The target is a rhodanese domain-containing protein from Methylobacterium gnaphalii.

Target sequence: MHNTGLLDPSALSERWLVLDARSAENYRLGHWPRAIRVPVTDWETMAKQTNTDLAQDRHWRGSIGALGIDGRRPVAVYDDGRMTEAARVWFILQHFEWLPPSSMAAGPF

Starting minibinder sequence: SYREFDENFLEQLKENVEVFQEDIKDIEEILKNPKLSPDDRKFYEEELKLTKEDVKELEGNIKILEKKLAQ

Backbone model:
Amino acid sequence: MHNTGLLDPSALSERWLVLDARSAENYRLGHWPRAIRVPVTDWETMAKQTNTDLAQDRHWRGSIGALGIDGRRPVAVYDDGRMTEAARVWFILQHFEWLPPSSMAAGPF
Amino acid sequence: SYREFDENFLEQLKENVEVFQEDIKDIEEILKNPKLSPDDRKFYEEELKLTKEDVKELEGNIKILEKKLAQ
């Protein structure tokens, strides 16, 4: 996991877009500065349904763009350390080519 | 359905705004501490600015999505 090394919050003082792939409860209890929560379970469910899957390019791009994901800022994605949730978010974002070269996925700090 | 997708996503955006507003309040309270070091004060002032900018962007996106769902 070359690009998924341990993420240091102090290293994210720039204009990184930080995505929290954890539960809503854990997100509210504490999260990385300015992290935007991504509802991974909902995204996976919709990606698996024929009428809302990733072939619905325009719809997914519109929705992901509304999170502030615009392909210009590097993206960091983190989860509870199992890496499965962060990897699922990463897969979707990579599918739509919204991960600038410096982007990374990480487990917990 | 597309409508269910948009409704779930709208709720996520609203959750993010609510949490950011709580973060703004927390940062504003931290900045009231007269013992805050100059370096920490500079850091939290920048975080406050960036968080407020993010809220404005998210609120704009929420309005756009709400209009779409009202059609």

Every structure and outcome here is computed, and none rests on a measurement.

Q: With the starting design as the reference, what does E57S in the binder's second helix do?

A: Predicted binding is unchanged, and the reference stays. Neither glutamate nor serine holds a steady contact with the target, which probably explains why the charge is dispensable.

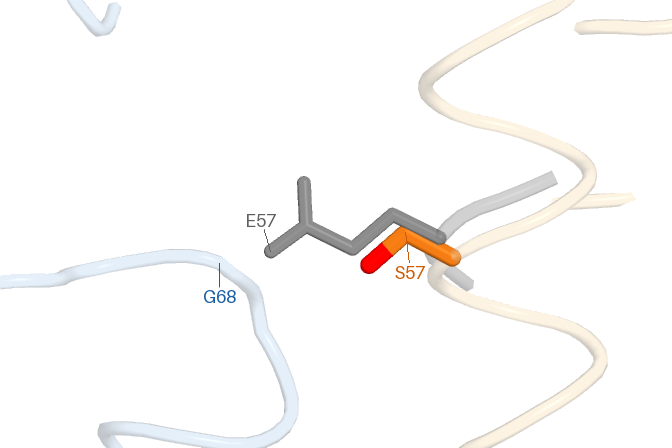
E57S near target G68, with the old side chain in gray, the new one in orange and the target in blue. In every panel, a dashed line is a polar contact in that particular model; the text follows the consensus of the predictions, so the two can differ.

Q: How does E15W, in the first helix, fare?

A: It ranks worse. A salt bridge to target R37 gives way to ring contacts with target A24 and R28, and binder V19 loses touch with that R28. The bulky indole may gain its place at a neighbor's expense.

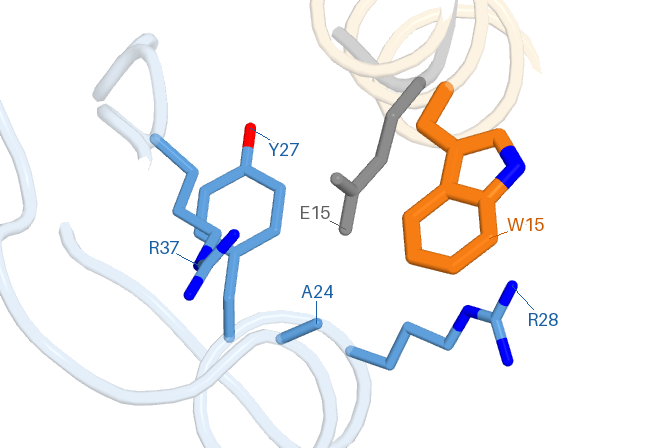
E15W with target A24, Y27, R28 and R37.

Q: What follows from D23Q, farther along the same helix?

A: The mutation is predicted to be very damaging. Aspartate hydrogen-bonds to target H31, whereas the glutamine candidate cannot be placed reliably on the target. The short reach, the negative charge or both may matter.

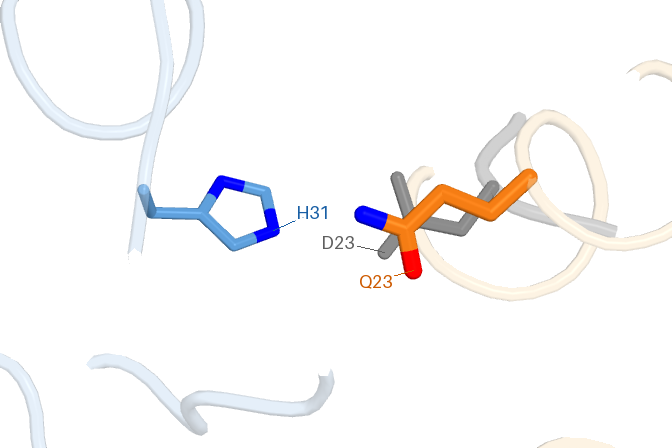
D23Q beside target H31.

Q: What is the effect of Q12I, midway along the first helix?

A: It is predicted to be tolerated, but is not kept. Glutamine hydrogen-bonds to the backbone and side chain of target R37 and touches target P39. Isoleucine retains only the proline contact, suggesting that a compact nonpolar group can make up for those bonds.

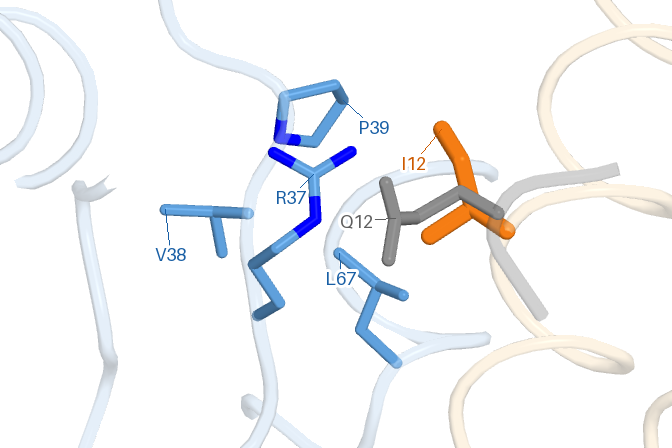
Q12I with target R37, V38, P39 and L67.

Q: How does a candidate with both Y2P and E7K, early in the first helix, compare?

A: It comes out ahead in the prediction and becomes the reference. Tyrosine lay against target Q56 and H59, hydrogen-bonding to the former, while proline touches only H59. Binder position 7 has no steady partner before or after, and binder Q12 loses its bond to the target R37 backbone. Proline often suits a helix's first turn, but the contacts do not explain the gain, and neither mutation can be credited alone.

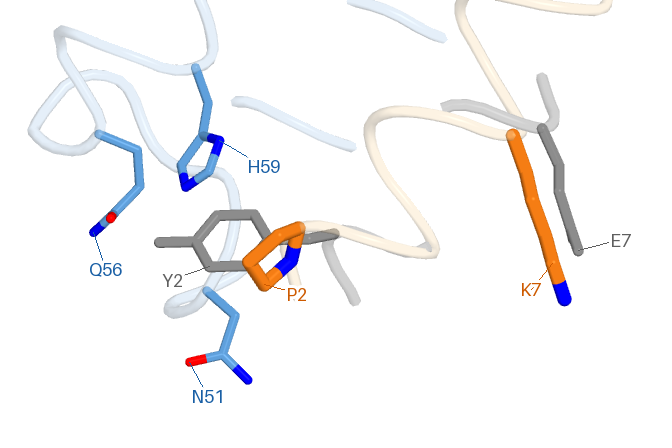
Y2P and E7K with target N51, Q56 and H59.

Q: What does the charge reversal E46K do in the second helix?

A: The candidate ranks about level, so the reference stands. Glutamate had no steady partner, and lysine forms a salt bridge with target E14. Such a pair may do little more than repay the cost of shedding water.

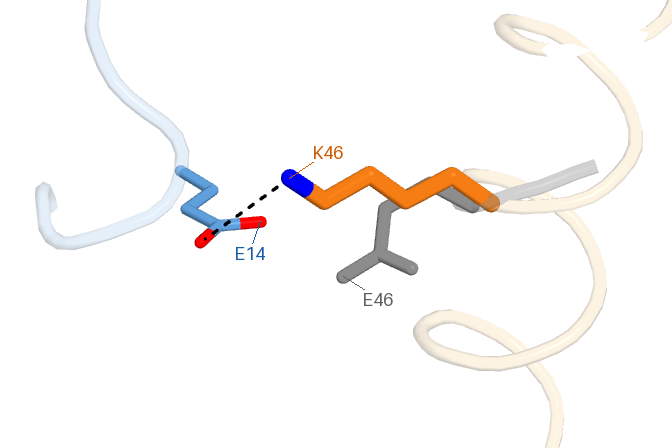
E46K and target E14.

Q: How does the first helix take F20H?

A: Predicted binding is reduced. Phenylalanine rests on target R34 and A35; histidine meets R34 and I36 and hydrogen-bonds to the A35 backbone. Contacts also shuffle near the binder's N-terminus. The new bond apparently does not compensate for losing a larger, nonpolar ring.

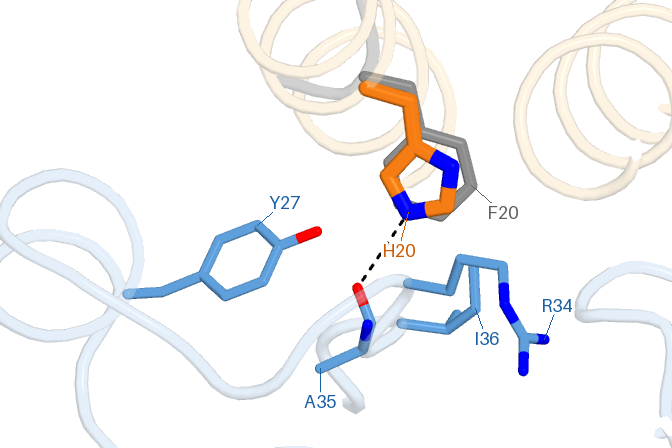
F20H among target Y27, R34, A35 and I36.

Q: What happens with L50D in the second helix?

A: It comes out far behind in the prediction. Like leucine, aspartate touches target R34, but it forms no salt bridge. The binder shifts, giving up contacts with target M46, T52 and H59 while gaining others. A short, charged group seems a poor substitute for hydrocarbon alongside this arginine.

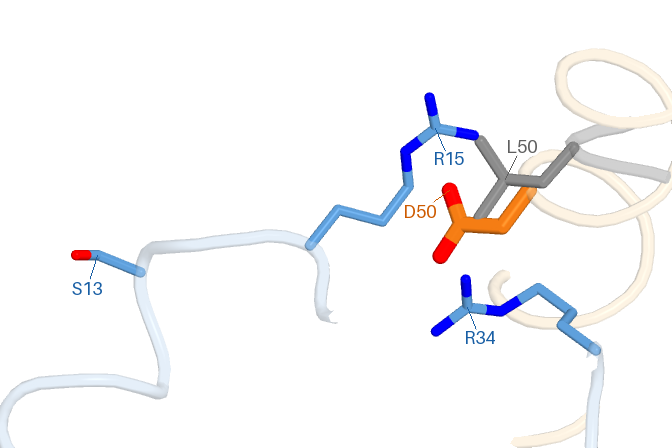
L50D with target S13, R15 and R34.

Q: What comes of pairing Q12F in the first helix with E57Q in the second?

A: The pair is expected to reduce affinity sharply. In this reference, binder Q12 touches target P39 and hydrogen-bonds to target W43. Phenylalanine lies against target R37 and P39 without that bond, and binder F9 parts from target W43 and M46. Position 57 only grazes target G68 either way, so the ring is the likelier cause, though it is not isolated here.

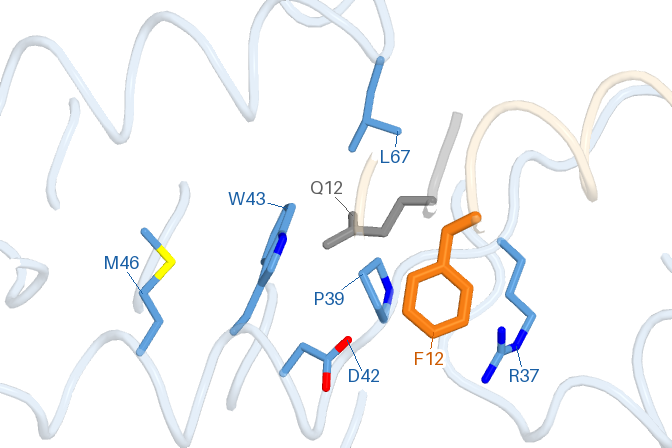
Q12F with target R37, P39, W43 and M46.

Q: How does L50E compare with the reference?

A: It ranks far worse. Leucine's contact with target R34 has no counterpart to inspect, because no dependable binding arrangement emerges. Since both acids fare badly, negative charge looks more to blame than length.

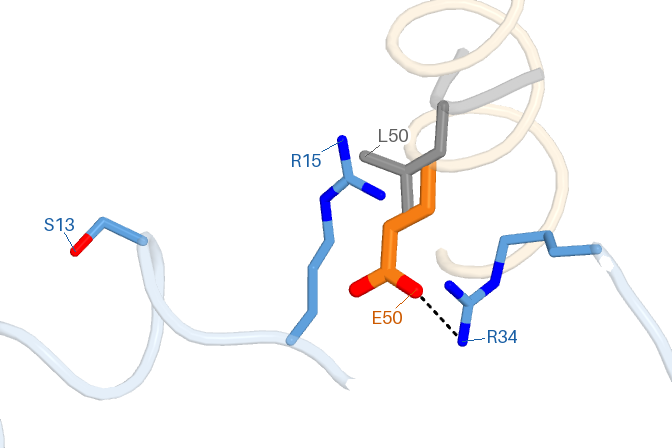
L50E with target S13, R15 and R34.

Q: What does F9T, in the first helix, bring?

A: Predicted binding is greatly improved, and this candidate becomes the reference. Phenylalanine spanned target W43, M46, W60, S63 and L67, while threonine touches only L67. Binder S1 gains a backbone hydrogen bond to target Q49, and binder P2 moves from target H59 to N51 and T52, although binder N8 and Q12 lose their links to target M46 and W43. Removing the ring may let the helix settle more comfortably, so a wide spread of contacts need not mean a good fit.

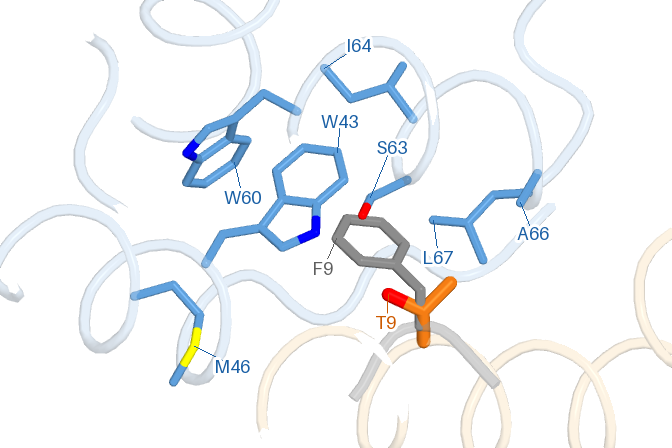
F9T with target W43, M46, W60, S63 and L67.

Q: What if L13W in the first helix is combined with L58F in the second?

A: Together they are predicted to be strongly damaging. Tryptophan keeps leucine's contacts with target A66 and L67 and adds S63. Phenylalanine presses on target I36 and L67, where leucine only brushed the surface. Binder E4, F5 and N8 each lose a contact, so the added bulk may prop the helix away, though the blame cannot be divided.

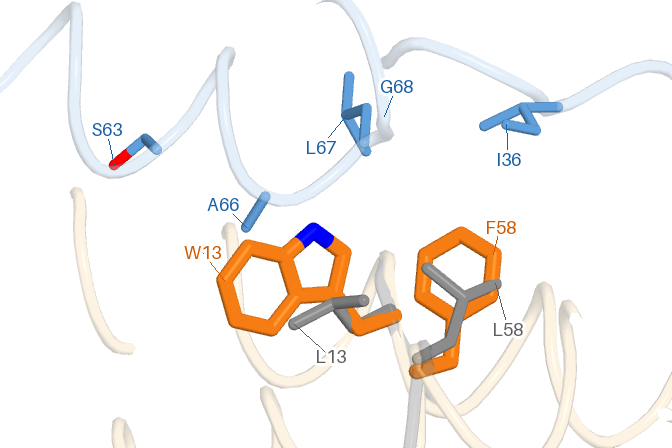
L13W and L58F with target I36, S63, A66, L67 and G68.

Q: How does P2L, at the start of the first helix, rank?

A: About the same, and proline stays. Proline touches target N51 and T52, whereas leucine touches T52 and H59, and the bond from binder S1 to target Q49 disappears. This end of the helix seems to accept more than one arrangement.

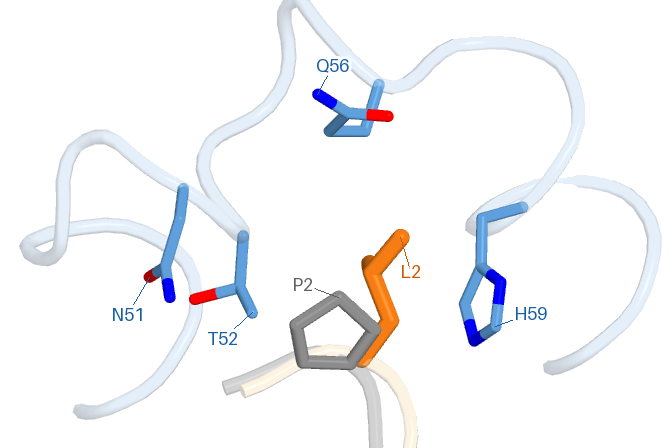
P2L with target N51, T52, Q56 and H59.

Q: What results from S1D at the N-terminus together with T9I in the first helix?

A: The candidate comes out behind in the prediction. Aspartate keeps the backbone hydrogen bond to target Q49 and adds one to N51, while isoleucine reaches target S63 as well as L67. These gains do not explain the decline. Renewed bulk at position 9 would fit the earlier result there, but the new charge could also be responsible.

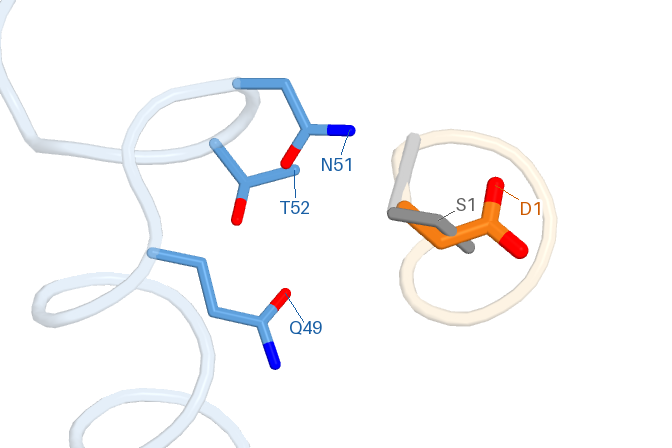
S1D with target Q49, N51 and T52.

Q: What is the outcome of L50K in the second helix?

A: It is predicted to be tolerated, without replacing the reference. Lysine lies along target R34 as leucine did, despite the like charge. Binder E47 gains a salt bridge to that arginine, and binder T51 now touches it. Lysine's hydrocarbon stem may stand in for leucine, and the binder's nearby E47 and D54 may accommodate a positive neighbor more readily than another acid.

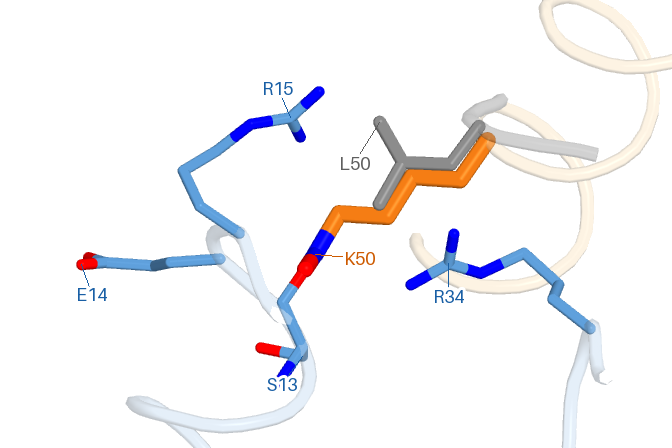
L50K with target S13, E14, R15 and R34.

Q: How does Q12Y fare in the first helix?

A: It is expected to reduce affinity greatly. Tyrosine stays against target R37 and P39, but trades glutamine's hydrogen bond to R37 for one to target D42 and leaves target L67. Binder E15 and N16 rearrange their contacts too. Taken with the phenylalanine and isoleucine candidates, this suggests that an aromatic ring is too bulky here.

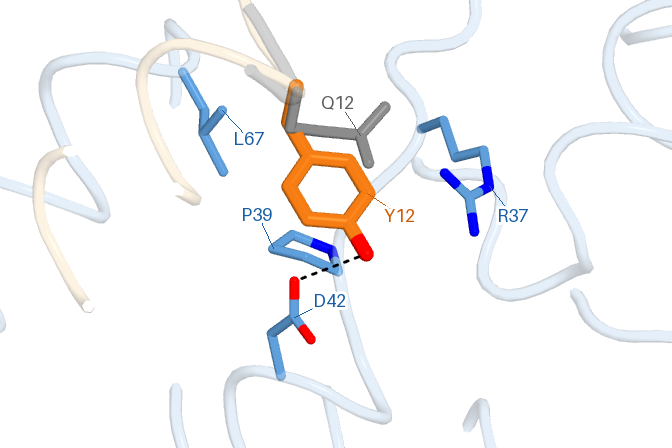
Q12Y with target R37, P39, D42 and L67.

Q: What does E15I, one turn farther on, change?

A: Predicted binding is essentially unchanged, and glutamate is retained. Its salt bridge, to target R28 in this reference, is replaced by nonpolar contact with target Y27 and R28, and binder V19 reaches target H31. The charge thus seems optional, and tryptophan's earlier trouble was more likely its size.

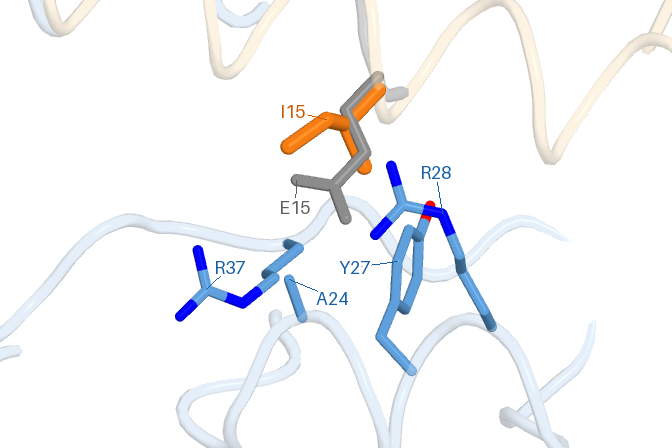
E15I with target A24, Y27, R28 and R37.

Q: Where does F5H, early in the first helix, rank?

A: Level with the reference, which stays. Phenylalanine nestles among target W43, M46, T52, H59, W60 and S63. Histidine keeps M46, H59 and W60 and hydrogen-bonds to H59 as binder D6 stops doing so. New polar links, including one from binder N8 to target D42, may offset the lost packing.

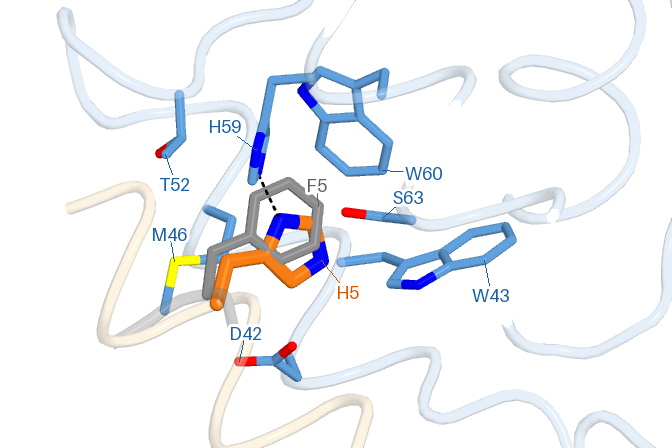
F5H among target W43, M46, T52, H59, W60 and S63.

Q: What does the neighboring charge reversal E4R do?

A: It is predicted to be tolerated and is not carried forward. Both side chains lean on target M46, presumably through their hydrocarbon stems, leaving the charge at the tip little part to play.

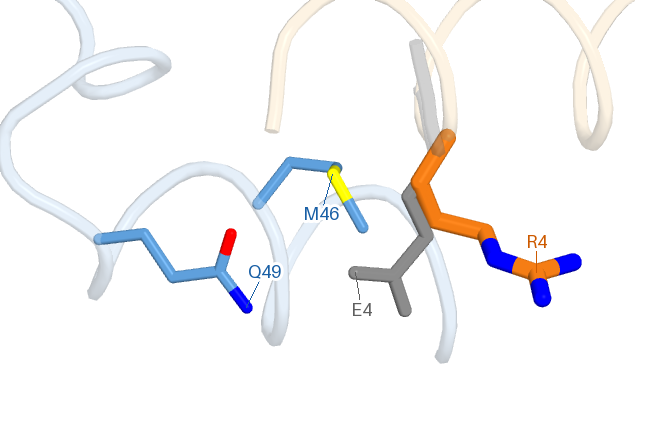
E4R with target M46 and Q49.

The best design overall carries Y2P, E7K and F9T. It ranks far better than the start, and its interface is predicted with confidence.

Final sequence: SPREFDKNTLEQLKENVEVFQEDIKDIEEILKNPKLSPDDRKFYEEELKLTKEDVKELEGNIKILEKKLAQ

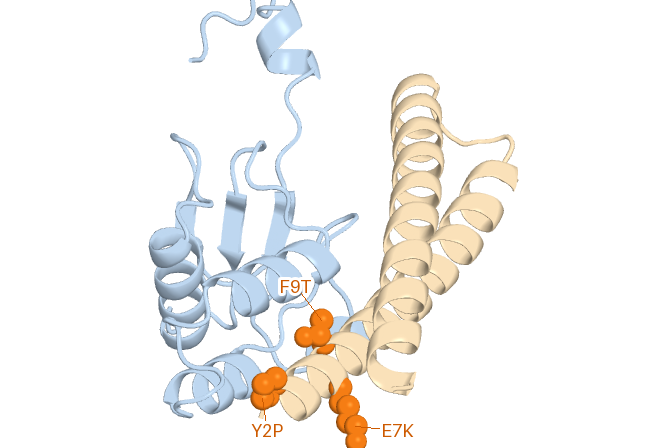
The final complex, with the target in pale blue, the binder in pale orange and the side chains that differ from the start as orange spheres.

The predictions favor a binder whose first helix carries most of the interface without excess bulk in its middle. The clearest preference is for a small residue at binder position 9, with threonine against target L67. Binder position 12 suits glutamine or isoleucine beside target P39, position 20 favors phenylalanine over histidine at target R34 and A35, and position 23 favors aspartate for its bond to target H31. Binder position 5 accepts either phenylalanine or histidine against target M46, H59 and W60. On the second helix, position 50 favors leucine or lysine, whose hydrocarbon can lie along target R34.

Binder positions 2, 4, 46 and 57 allow some variety. The predictions disfavor acids at 50, aromatic rings at 12, tryptophan at 15, joint enlargement of 13 and 58, and S1D combined with T9I. Added contacts alone are a poor guide, since the largest predicted gain comes from making a side chain smaller.